The target is a DUF1905 domain-containing protein from the Parcubacteria group.

Target sequence: MKHFKVTGTIKVFQMEAAWFYIDVPLIKVPKTERRGWGSVPIMATVGKTTWRTSIFPMKKDYYFIPLKKSVRKKEDMFEGDIITISYSVAQ

Starting minibinder sequence: MSAEIERIMDEALDQSGDDSPEARRIAIRLLRRMRRRGHSLLDAMEEFARVMAERRRARRRAAQ

The two are predicted to dock like this:
Amino acid sequence: MKHFKVTGTIKVFQMEAAWFYIDVPLIKVPKTERRGWGSVPIMATVGKTTWRTSIFPMKKDYYFIPLKKSVRKKEDMFEGDIITISYSVAQ
Amino acid sequence: MSAEIERIMDEALDQSGDDSPEARRIAIRLLRRMRRRGHSLLDAMEEFARVMAERRRARRRAAQ
């Protein structure tokens, strides 16, 4: 199983609700067959918390991992924090 | 329903804080329509957030 790791700053995209996320460099996006919008399902770990999510394309060559509220609460993470997420492709 | 749309729906509903059956139906229909019409995922996420905010306002009005 191939494992990936990304380190970056927690950012917020403000819509009607705030979306917390971390950017994923293109080279760190797992190579899978792309259909639809091209999101990649992953099992992600930060600190001691593992959760299921996806790498989502926002626009050409711009990908991100959303940080769900329960994970942020468990790991005490806030906008501007530098974190490391490890992940692998999931089903 | 495609696995991708299901995953996006689950994430969007989690961010909105509303996982009711009606919210799921709205999300599925909206995401399918936006994908079919060639909109980006960002556009779809923004439109879903707008729709859910209006739903919250309408529900508050009905409860008064």
């Amino acid at each position: 199983m191939k494992h990936f790791k990304v380190t970056g700053t927690i950012k917020v995209f403000q819509m009607e609700a705030a979306w917390f996320y971390i950017d994923v460099p293109l080279i760190k996006v797992p190579k899978t067959e792309r259909r639809g919008w091209g999101s990649v399902p992953i099992m992600a770990t930060v600190g001691k918390t593992t959760w299921r999510t996806s790498i989502f394309p926002m626009k050409k060559d711009y990908y991100f991992i959303p940080l769900k509220k329960s994970v942020r609460k468990k790991e005490d993470m806030f906008e501007g924090d530098i974190i490391t997420i490890s992940y692998s492709v999931a089903q | 329903m495609s696995a991708e749309i299901e995953r996006i729906m689950d994430e969007a509903l989690d961010q909105s804080g509303d996982d009711s059956p009606e919210a799921r139906r709205i999300a599925i229909r909206l995401l399918r329509r936006m994908r079919r019409r060639g909109h980006s995922l960002l556009d779809a996420m923004e439109e879903f957030a707008r729709v859910m905010a209006e739903r919250r306002r309408a529900r508050r009005r009905a409860a008064q």

All structures and binding outcomes here are computer predictions, not measurements.

## Round 1: H39D and E46R

The binder's His39, in a loop, hydrogen bonds through its backbone to target Trp37, while Glu46 in helix 3 only grazes target Met15. With H39D and E46R, predicted binding is about the same, and the starting design stays.

Asp39 keeps the hydrogen bond, as expected for a backbone interaction. Arg46 rests against target Met15, with no evident net benefit.

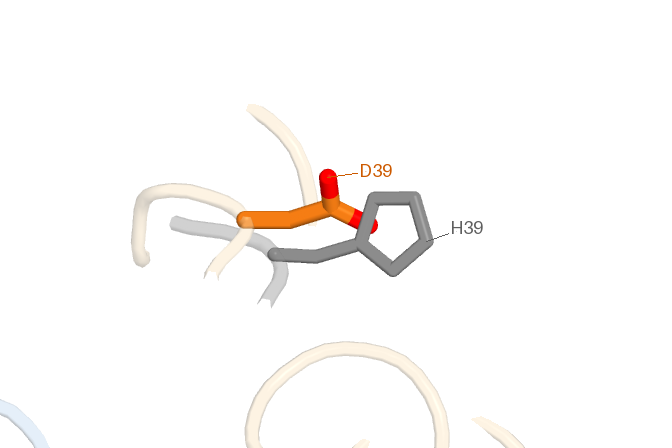
Close-up of H39D, with the old side chain gray and the new one orange; target residues, blue in close-ups, are too distant to appear here. Throughout, dashed lines are the polar contacts of just the one model drawn; the description keeps to bonds found in a majority of the models.

## Round 2: L31V and A53K

L31V shortens a helix 2 residue that brushes target Trp37, and A53K lengthens a helix 3 residue lying against target Glu16. The result is a poorer predicted binder and is dropped.

Val31 now contacts target Trp37, and Lys53 stays against target Glu16 without forming a salt bridge. These contacts do not explain the decline, and neither mutation can be singled out.

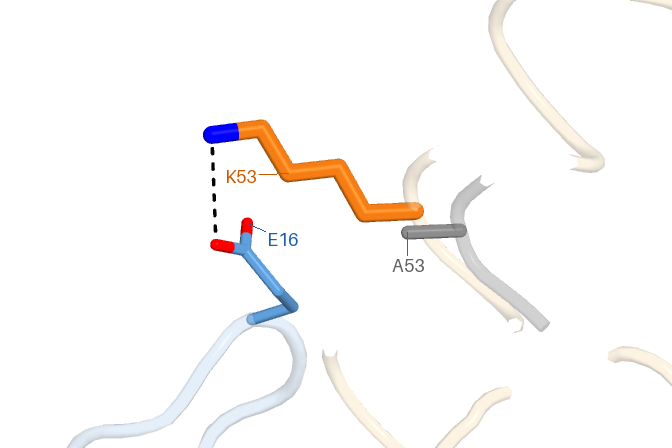
Close-up of A53K with target Glu16.

## Round 3: F48W

F48W enlarges the binder's Phe48, a helix 3 residue with no consistent target contact. The variant is an equally good predicted binder and is not kept.

Trp48 does not engage the target either. Elsewhere, binder Asp14, Gln15 and Leu42 gain hydrogen bonds to the backbone of target Lys69, Leu67 and Met58, respectively, so extra hydrogen bonds need not improve a prediction.

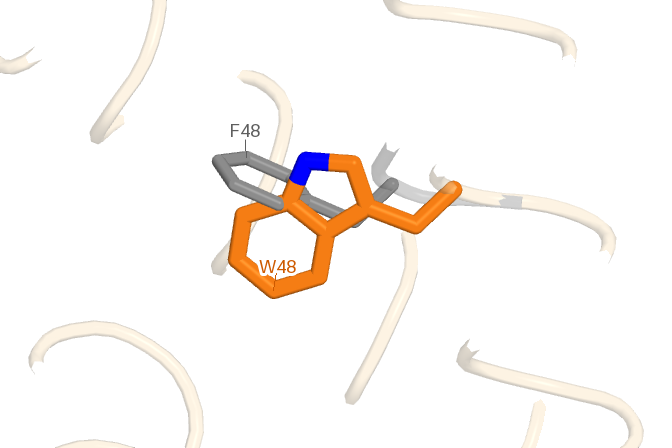
Close-up of F48W, with no target residue near enough to draw.

## Round 4: S40P

S40P replaces a loop serine that only skims target Trp37. Predicted binding is essentially unchanged, so the starting design remains the best design so far.

Pro40 makes the same marginal contact. The loop seems to tolerate proline's restricted backbone without profiting from it.

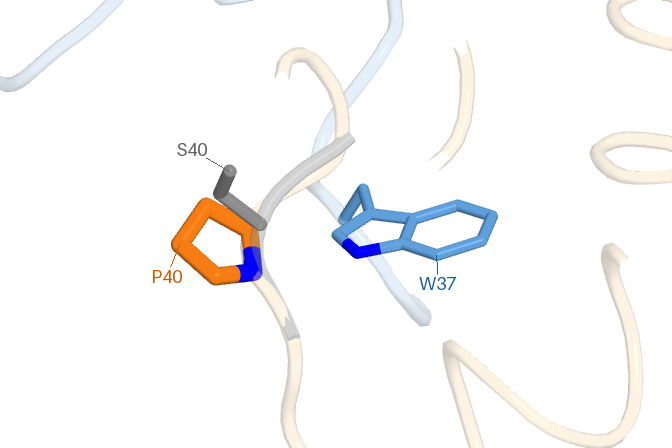
Close-up of S40P with target Trp37.

## Round 5: Q15F

The binder's Gln15, in helix 1, lies against target Trp19. Q15F exchanges its polar amide for an aromatic ring. This is a better predicted binder and becomes the best design so far.

Phe15 contacts target Met15, Ala17, Ala18 and Trp19, while binder Glu11 loses contact with that tryptophan. The broad ring probably covers this largely nonpolar patch more effectively than glutamine, whose amide is costly to take out of water.

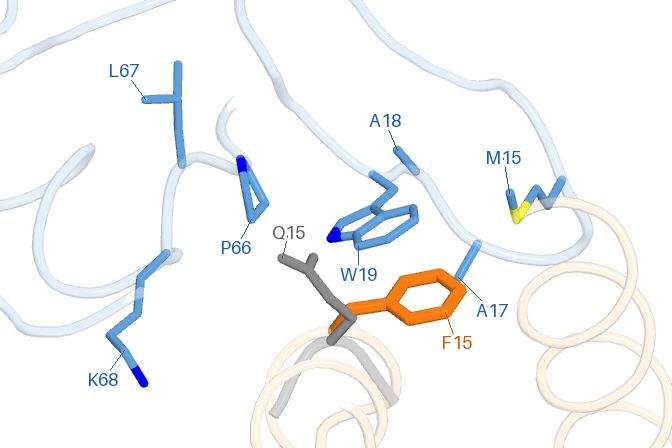
Close-up of Q15F with target residues including Met15, Ala17, Ala18 and Trp19.

## Round 6: L31N and S40T

In the design carrying Phe15, Leu31 of helix 2 rests against target Trp37, which the loop's Ser40 just brushes. L31N with S40T gives a far poorer predicted binder, and both are discarded.

No reliable binding arrangement emerges, so new contacts cannot be read. Replacing a hydrophobic leucine with a polar amide beside the tryptophan is a plausible cause, but the two mutations are not separated.

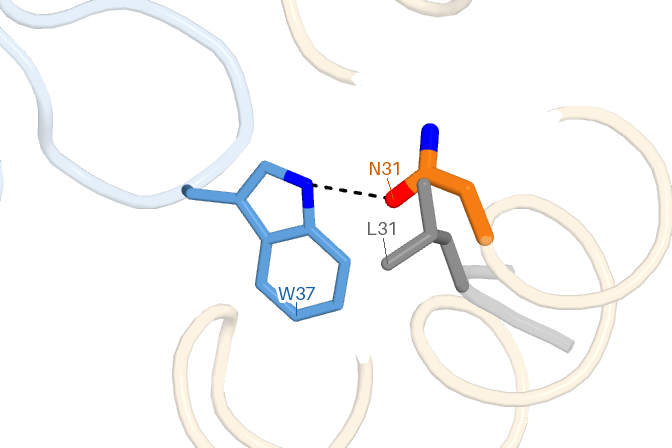
Close-up of L31N with target Trp37.

## Round 7: L42H

L42H changes a helix 3 leucine that contacts target Phe13 and Met15. The variant is a poorer predicted binder, so Leu42 stays.

His42 touches target Phe13 and Met58, and binder Leu31 loses contact with target Trp37. The more polar imidazole probably suits these aromatic and methionine side chains less well than leucine does.

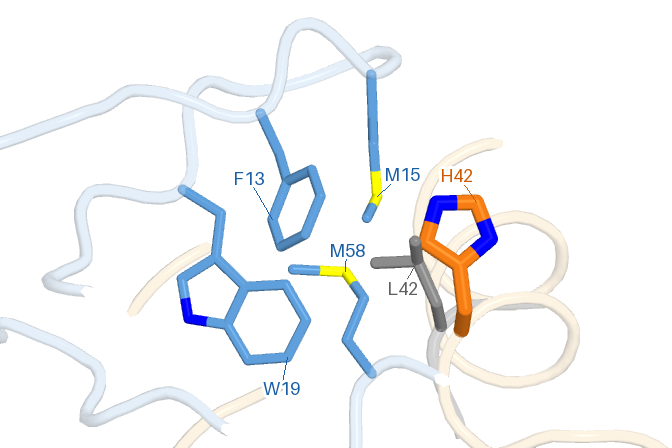
Close-up of L42H with target Phe13, Met15, Trp19 and Met58.

## Round 8: I8V and E11M

Both mutations fall in helix 1. Ile8 contacts target Trp37 and Phe56, while Glu11 hydrogen bonds to target Thr53 and lies against target Phe56 and Pro66. The double mutant is a better predicted binder, and I8V and E11M join Q15F in the best design so far.

Val8 keeps both partners. Met11 gives up the hydrogen bond and settles among target Trp19, Phe56, Phe64 and Pro66. Binder Ile5 now reaches target Trp37, binder Arg7 reaches target Phe56, and binder Phe15 trades target Met15 and Ala17 for Phe20. Replacing a charge with a flexible hydrophobic chain in this aromatic cluster is a likely benefit, though neither mutation is tested alone.

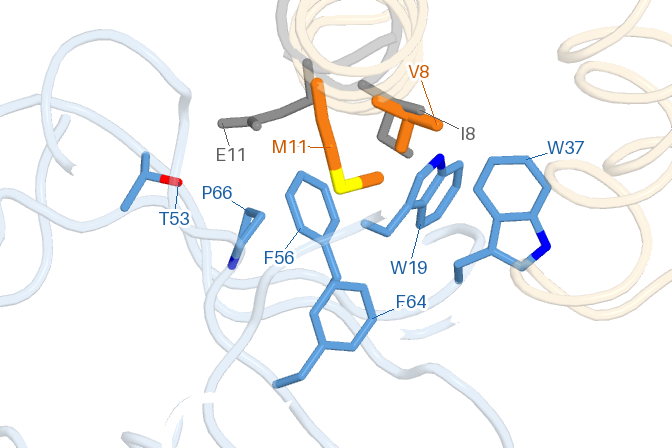
Close-up of I8V and E11M with target Trp19, Trp37, Thr53, Phe56, Phe64 and Pro66.

## Round 9: S40D and L41A

The binder's Ser40 lies at the fringe of target Trp37 and Met58, while Leu41 in helix 3 sits against target Trp37, Phe56 and Pro57. With S40D and L41A, the design is a much poorer predicted binder and is set aside.

The binder can no longer be placed with confidence. Alanine may leave a hydrophobic gap, and aspartate may bring an unwelcome charge; either or both could be responsible.

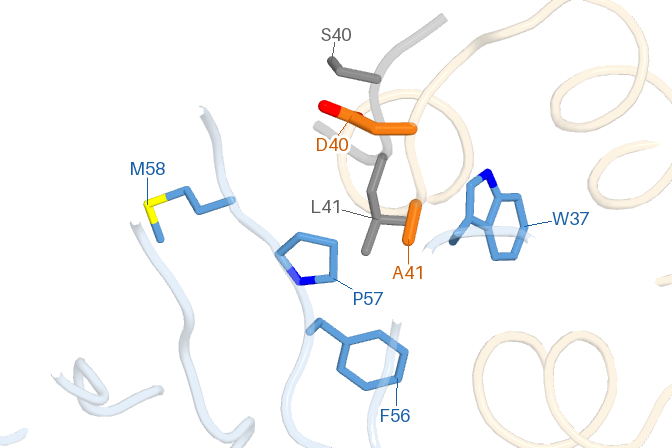
Close-up of S40D and L41A with target Trp37, Phe56, Pro57 and Met58.

## Round 10: F15Q

Binder Phe15 now contacts target Trp19, Phe20, Pro66 and Leu67. F15Q restores the original glutamine while retaining Val8 and Met11. The reversion is a poorer predicted binder and is not kept.

Gln15 holds on to target Trp19 only. This agrees with round 5 and suggests that the ring's wider coverage still matters with Met11 nearby.

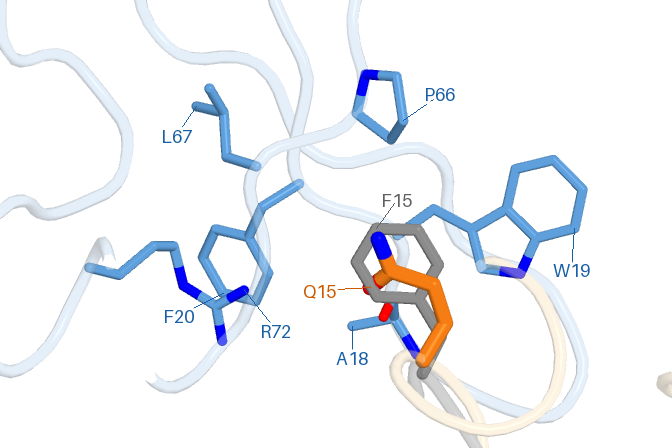
Close-up of F15Q with target Ala18, Trp19, Phe20, Pro66, Leu67 and Arg72.

## Round 11: L41V

L41V puts a shorter, beta-branched side chain where leucine meets target Trp37, Phe56 and Pro57. It yields a poorer predicted binder, so Leu41 remains.

Val41 keeps target Trp37 and Pro57 but misses Phe56. Binder Arg7 also loses target Phe56, and binder Ala49 loses target Met15, although binder Leu42 gains target Trp19. Hydrophobicity alone seems insufficient here: the side chain apparently needs leucine's reach.

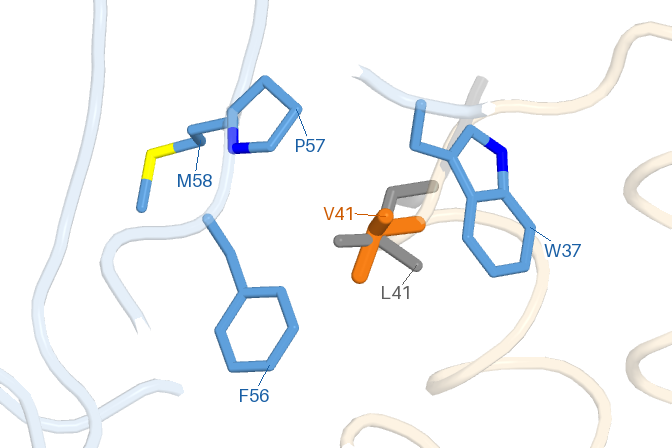
Close-up of L41V with target Trp37, Phe56, Pro57 and Met58.

## Round 12: D14W and F15L

In helix 1, Asp14 touches target Lys68 and hydrogen bonds to the backbone of target Lys69. Neighboring Phe15 covers target Trp19, Phe20, Pro66 and Leu67. Combining D14W and F15L makes a far poorer predicted binder, which is discarded.

The modelled complex is too uncertain to assign contacts. Tryptophan cannot accept a hydrogen bond as aspartate does, and leucine offers less surface than phenylalanine, so both may contribute.

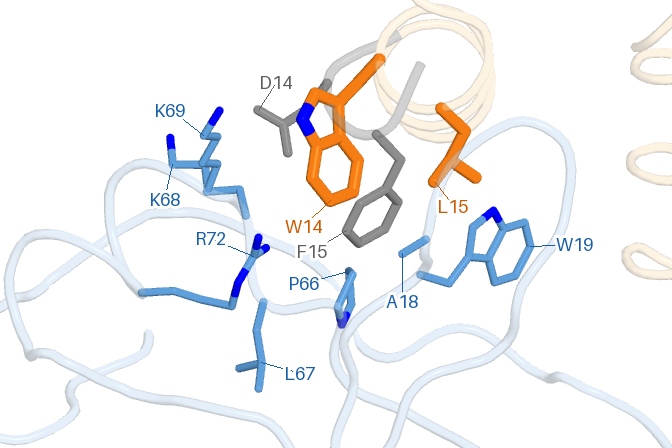
Close-up of D14W and F15L with target residues including Trp19, Pro66, Leu67, Lys68 and Lys69.

## Round 13: D14T and F15L

D14T places a small, neutral residue where aspartate meets target Lys68 and Lys69, and F15L again removes the ring beside target Trp19. This too is a far poorer predicted binder than the best design so far, which stands.

Thr14 has no lasting target contact, Leu15 touches only target Trp19, and binder Met11 loses target Phe64. Since threonine is small, tryptophan's bulk is unlikely to be the whole explanation for round 12.

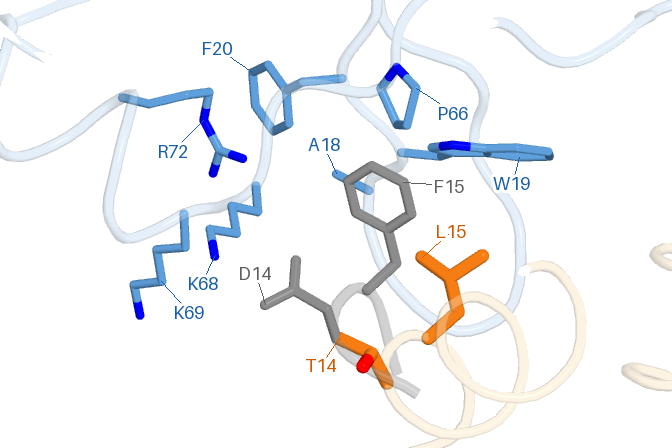
Close-up of D14T and F15L with target residues including Trp19, Phe20, Pro66, Lys68 and Lys69.

## Round 14: F15Q and S40P

F15Q removes the ring that spans target Trp19, Phe20, Pro66 and Leu67, while S40P alters the loop residue skimming target Trp37 and Met58. The pair gives a poorer predicted binder and is dropped.

Gln15 touches and hydrogen bonds to target Trp19, and Pro40 stays peripheral. The outcome resembles F15Q alone, suggesting that the hydrogen bond does not make up for lost nonpolar contact.

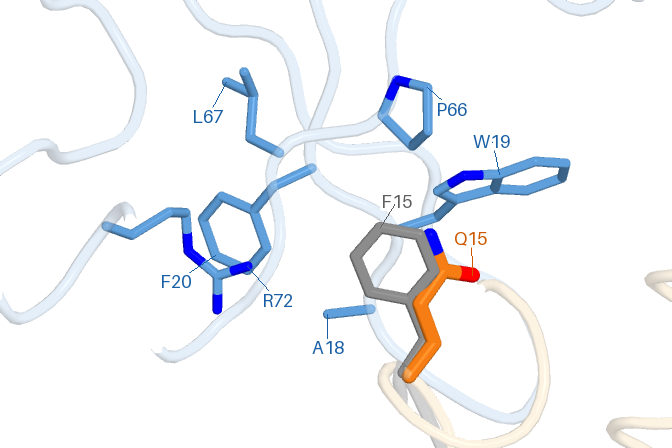
Close-up of F15Q with target Ala18, Trp19, Phe20, Pro66, Leu67 and Arg72.

## Round 15: F15L

F15L by itself keeps a hydrophobic side chain where phenylalanine meets target Trp19, Phe20, Pro66 and Leu67. It is a poorer predicted binder, and Phe15 is retained.

Like glutamine, Leu15 reaches only target Trp19, pointing to the ring's size and shape as the useful features. Binder Arg7 loses target Phe56, and binder Asp14 loses its hydrogen bond to target Lys69. The decline is smaller than in rounds 12 and 13, implying that replacing Asp14 carries its own cost, at least alongside Leu15.

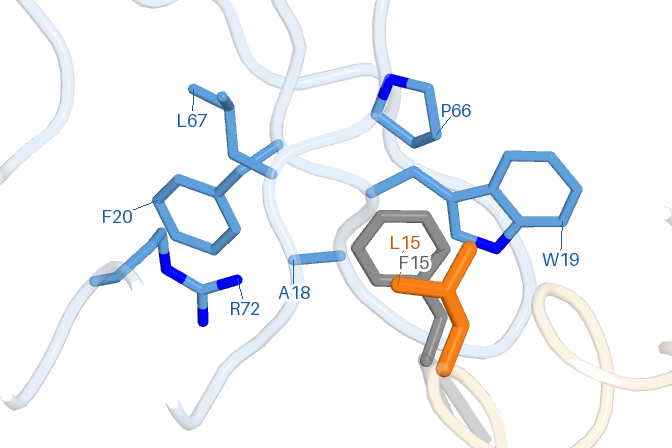
Close-up of F15L with target Ala18, Trp19, Phe20, Pro66, Leu67 and Arg72.

## Round 16: L41W

L41W introduces a large indole where leucine fits against target Trp37, Phe56 and Pro57. The result is a much poorer predicted binder and is not carried forward.

Trp41 keeps those partners, adds target Trp19 and Phe64, and hydrogen bonds to the backbone of target Pro57. However, binder Ile5, Arg7 and Met11 lose target Trp37, Phe56 and Phe64, respectively. The indole may crowd helix 1 away from the surface. Together with L41V, this suggests a narrow size preference.

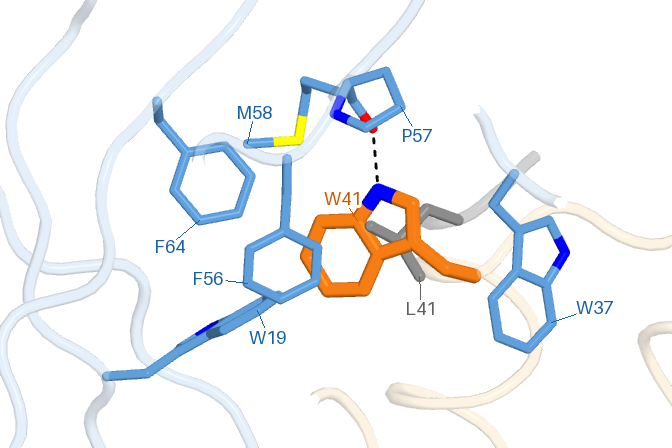
Close-up of L41W with target Trp19, Trp37, Phe56, Pro57, Met58 and Phe64.

## Round 17: L31H

L31H replaces the helix 2 leucine resting against target Trp37. This variant is a far poorer predicted binder, so Leu31 stays.

His31 still touches target Trp37, and binder Phe15 loses target Phe20, which hardly explains so large a drop. Leucine may help hold the binder's helices together. That would fit the declines with valine and asparagine, though each came with a second mutation.

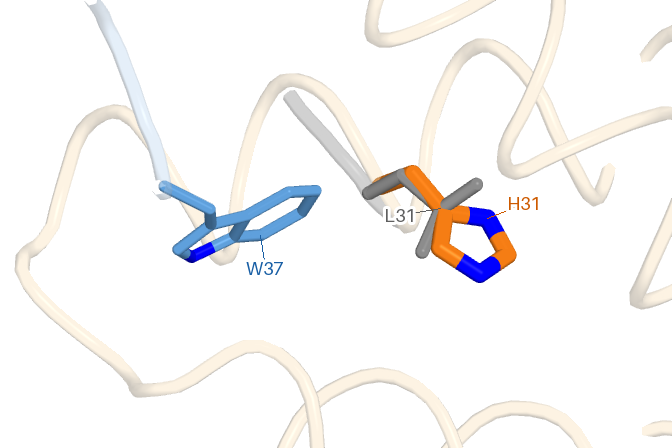
Close-up of L31H with target Trp37.

## Round 18: R7M

Arg7 in helix 1 hydrogen bonds to target Ser39 and Ser54 and lies against target Pro41 and Phe56. R7M removes its charged, hydrogen-bonding tip. The design is a poorer predicted binder and is set aside.

Met7 contacts target Arg52, Thr53 and Phe56, with no bonds to the serines. Binder Glu4 gains target Gly36 and binder Arg57 forms a salt bridge with target Glu16, while binder Phe15 loses target Phe20. The lost hydrogen bonds probably outweigh the gains.

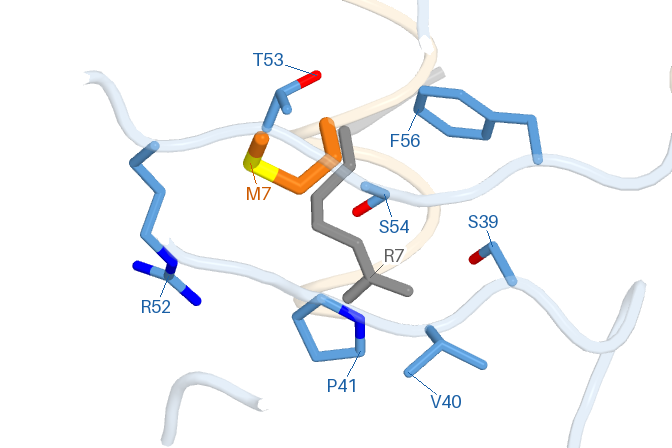
Close-up of R7M with target residues including Ser39, Pro41, Arg52, Thr53, Ser54 and Phe56.

## What the predictions favor

The overall best is the round 8 design, carrying I8V, E11M and Q15F. It is a far better predicted binder than the starting design, with a confidently modelled interface.

Final sequence: MSAEIERVMDMALDFSGDDSPEARRIAIRLLRRMRRRGHSLLDAMEEFARVMAERRRARRRAAQ

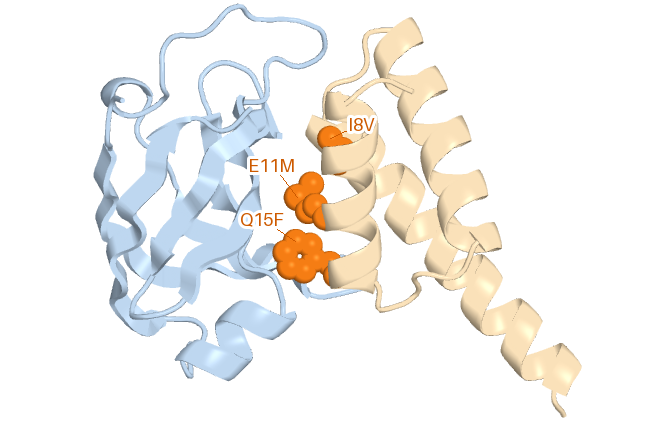
The final complex, with the target pale blue, the binder pale orange and side chains that differ from the start as orange spheres.

The predictions favor well-fitted hydrophobic side chains over the target's aromatic surface. Binder position 15 does best with phenylalanine, spanning target Trp19, Phe20, Pro66 and Leu67. Binder Val8 and Met11, favored as a pair, cover target Trp19, Trp37, Phe56, Phe64 and Pro66. Leucine is the preferred residue among those tried at binder position 41, against target Trp37, Phe56 and Pro57; at 31, beside target Trp37; and at 42, beside target Phe13 and Met58.

Around that patch, the predictions favor polar anchors: binder Arg7 for target Ser39 and Ser54, and probably binder Asp14 for the backbone of target Lys69. Binder Glu4 hydrogen bonds to the target loop from Trp37 to Ser39, though its importance is untested.

They disfavor shrinking or enlarging binder Leu41, placing polar residues at 31 or 42, and removing the ring at 15 or the hydrogen-bonding groups at 7 and 14. Added contacts at one position are no reason to expect better binding when they cost the fit elsewhere.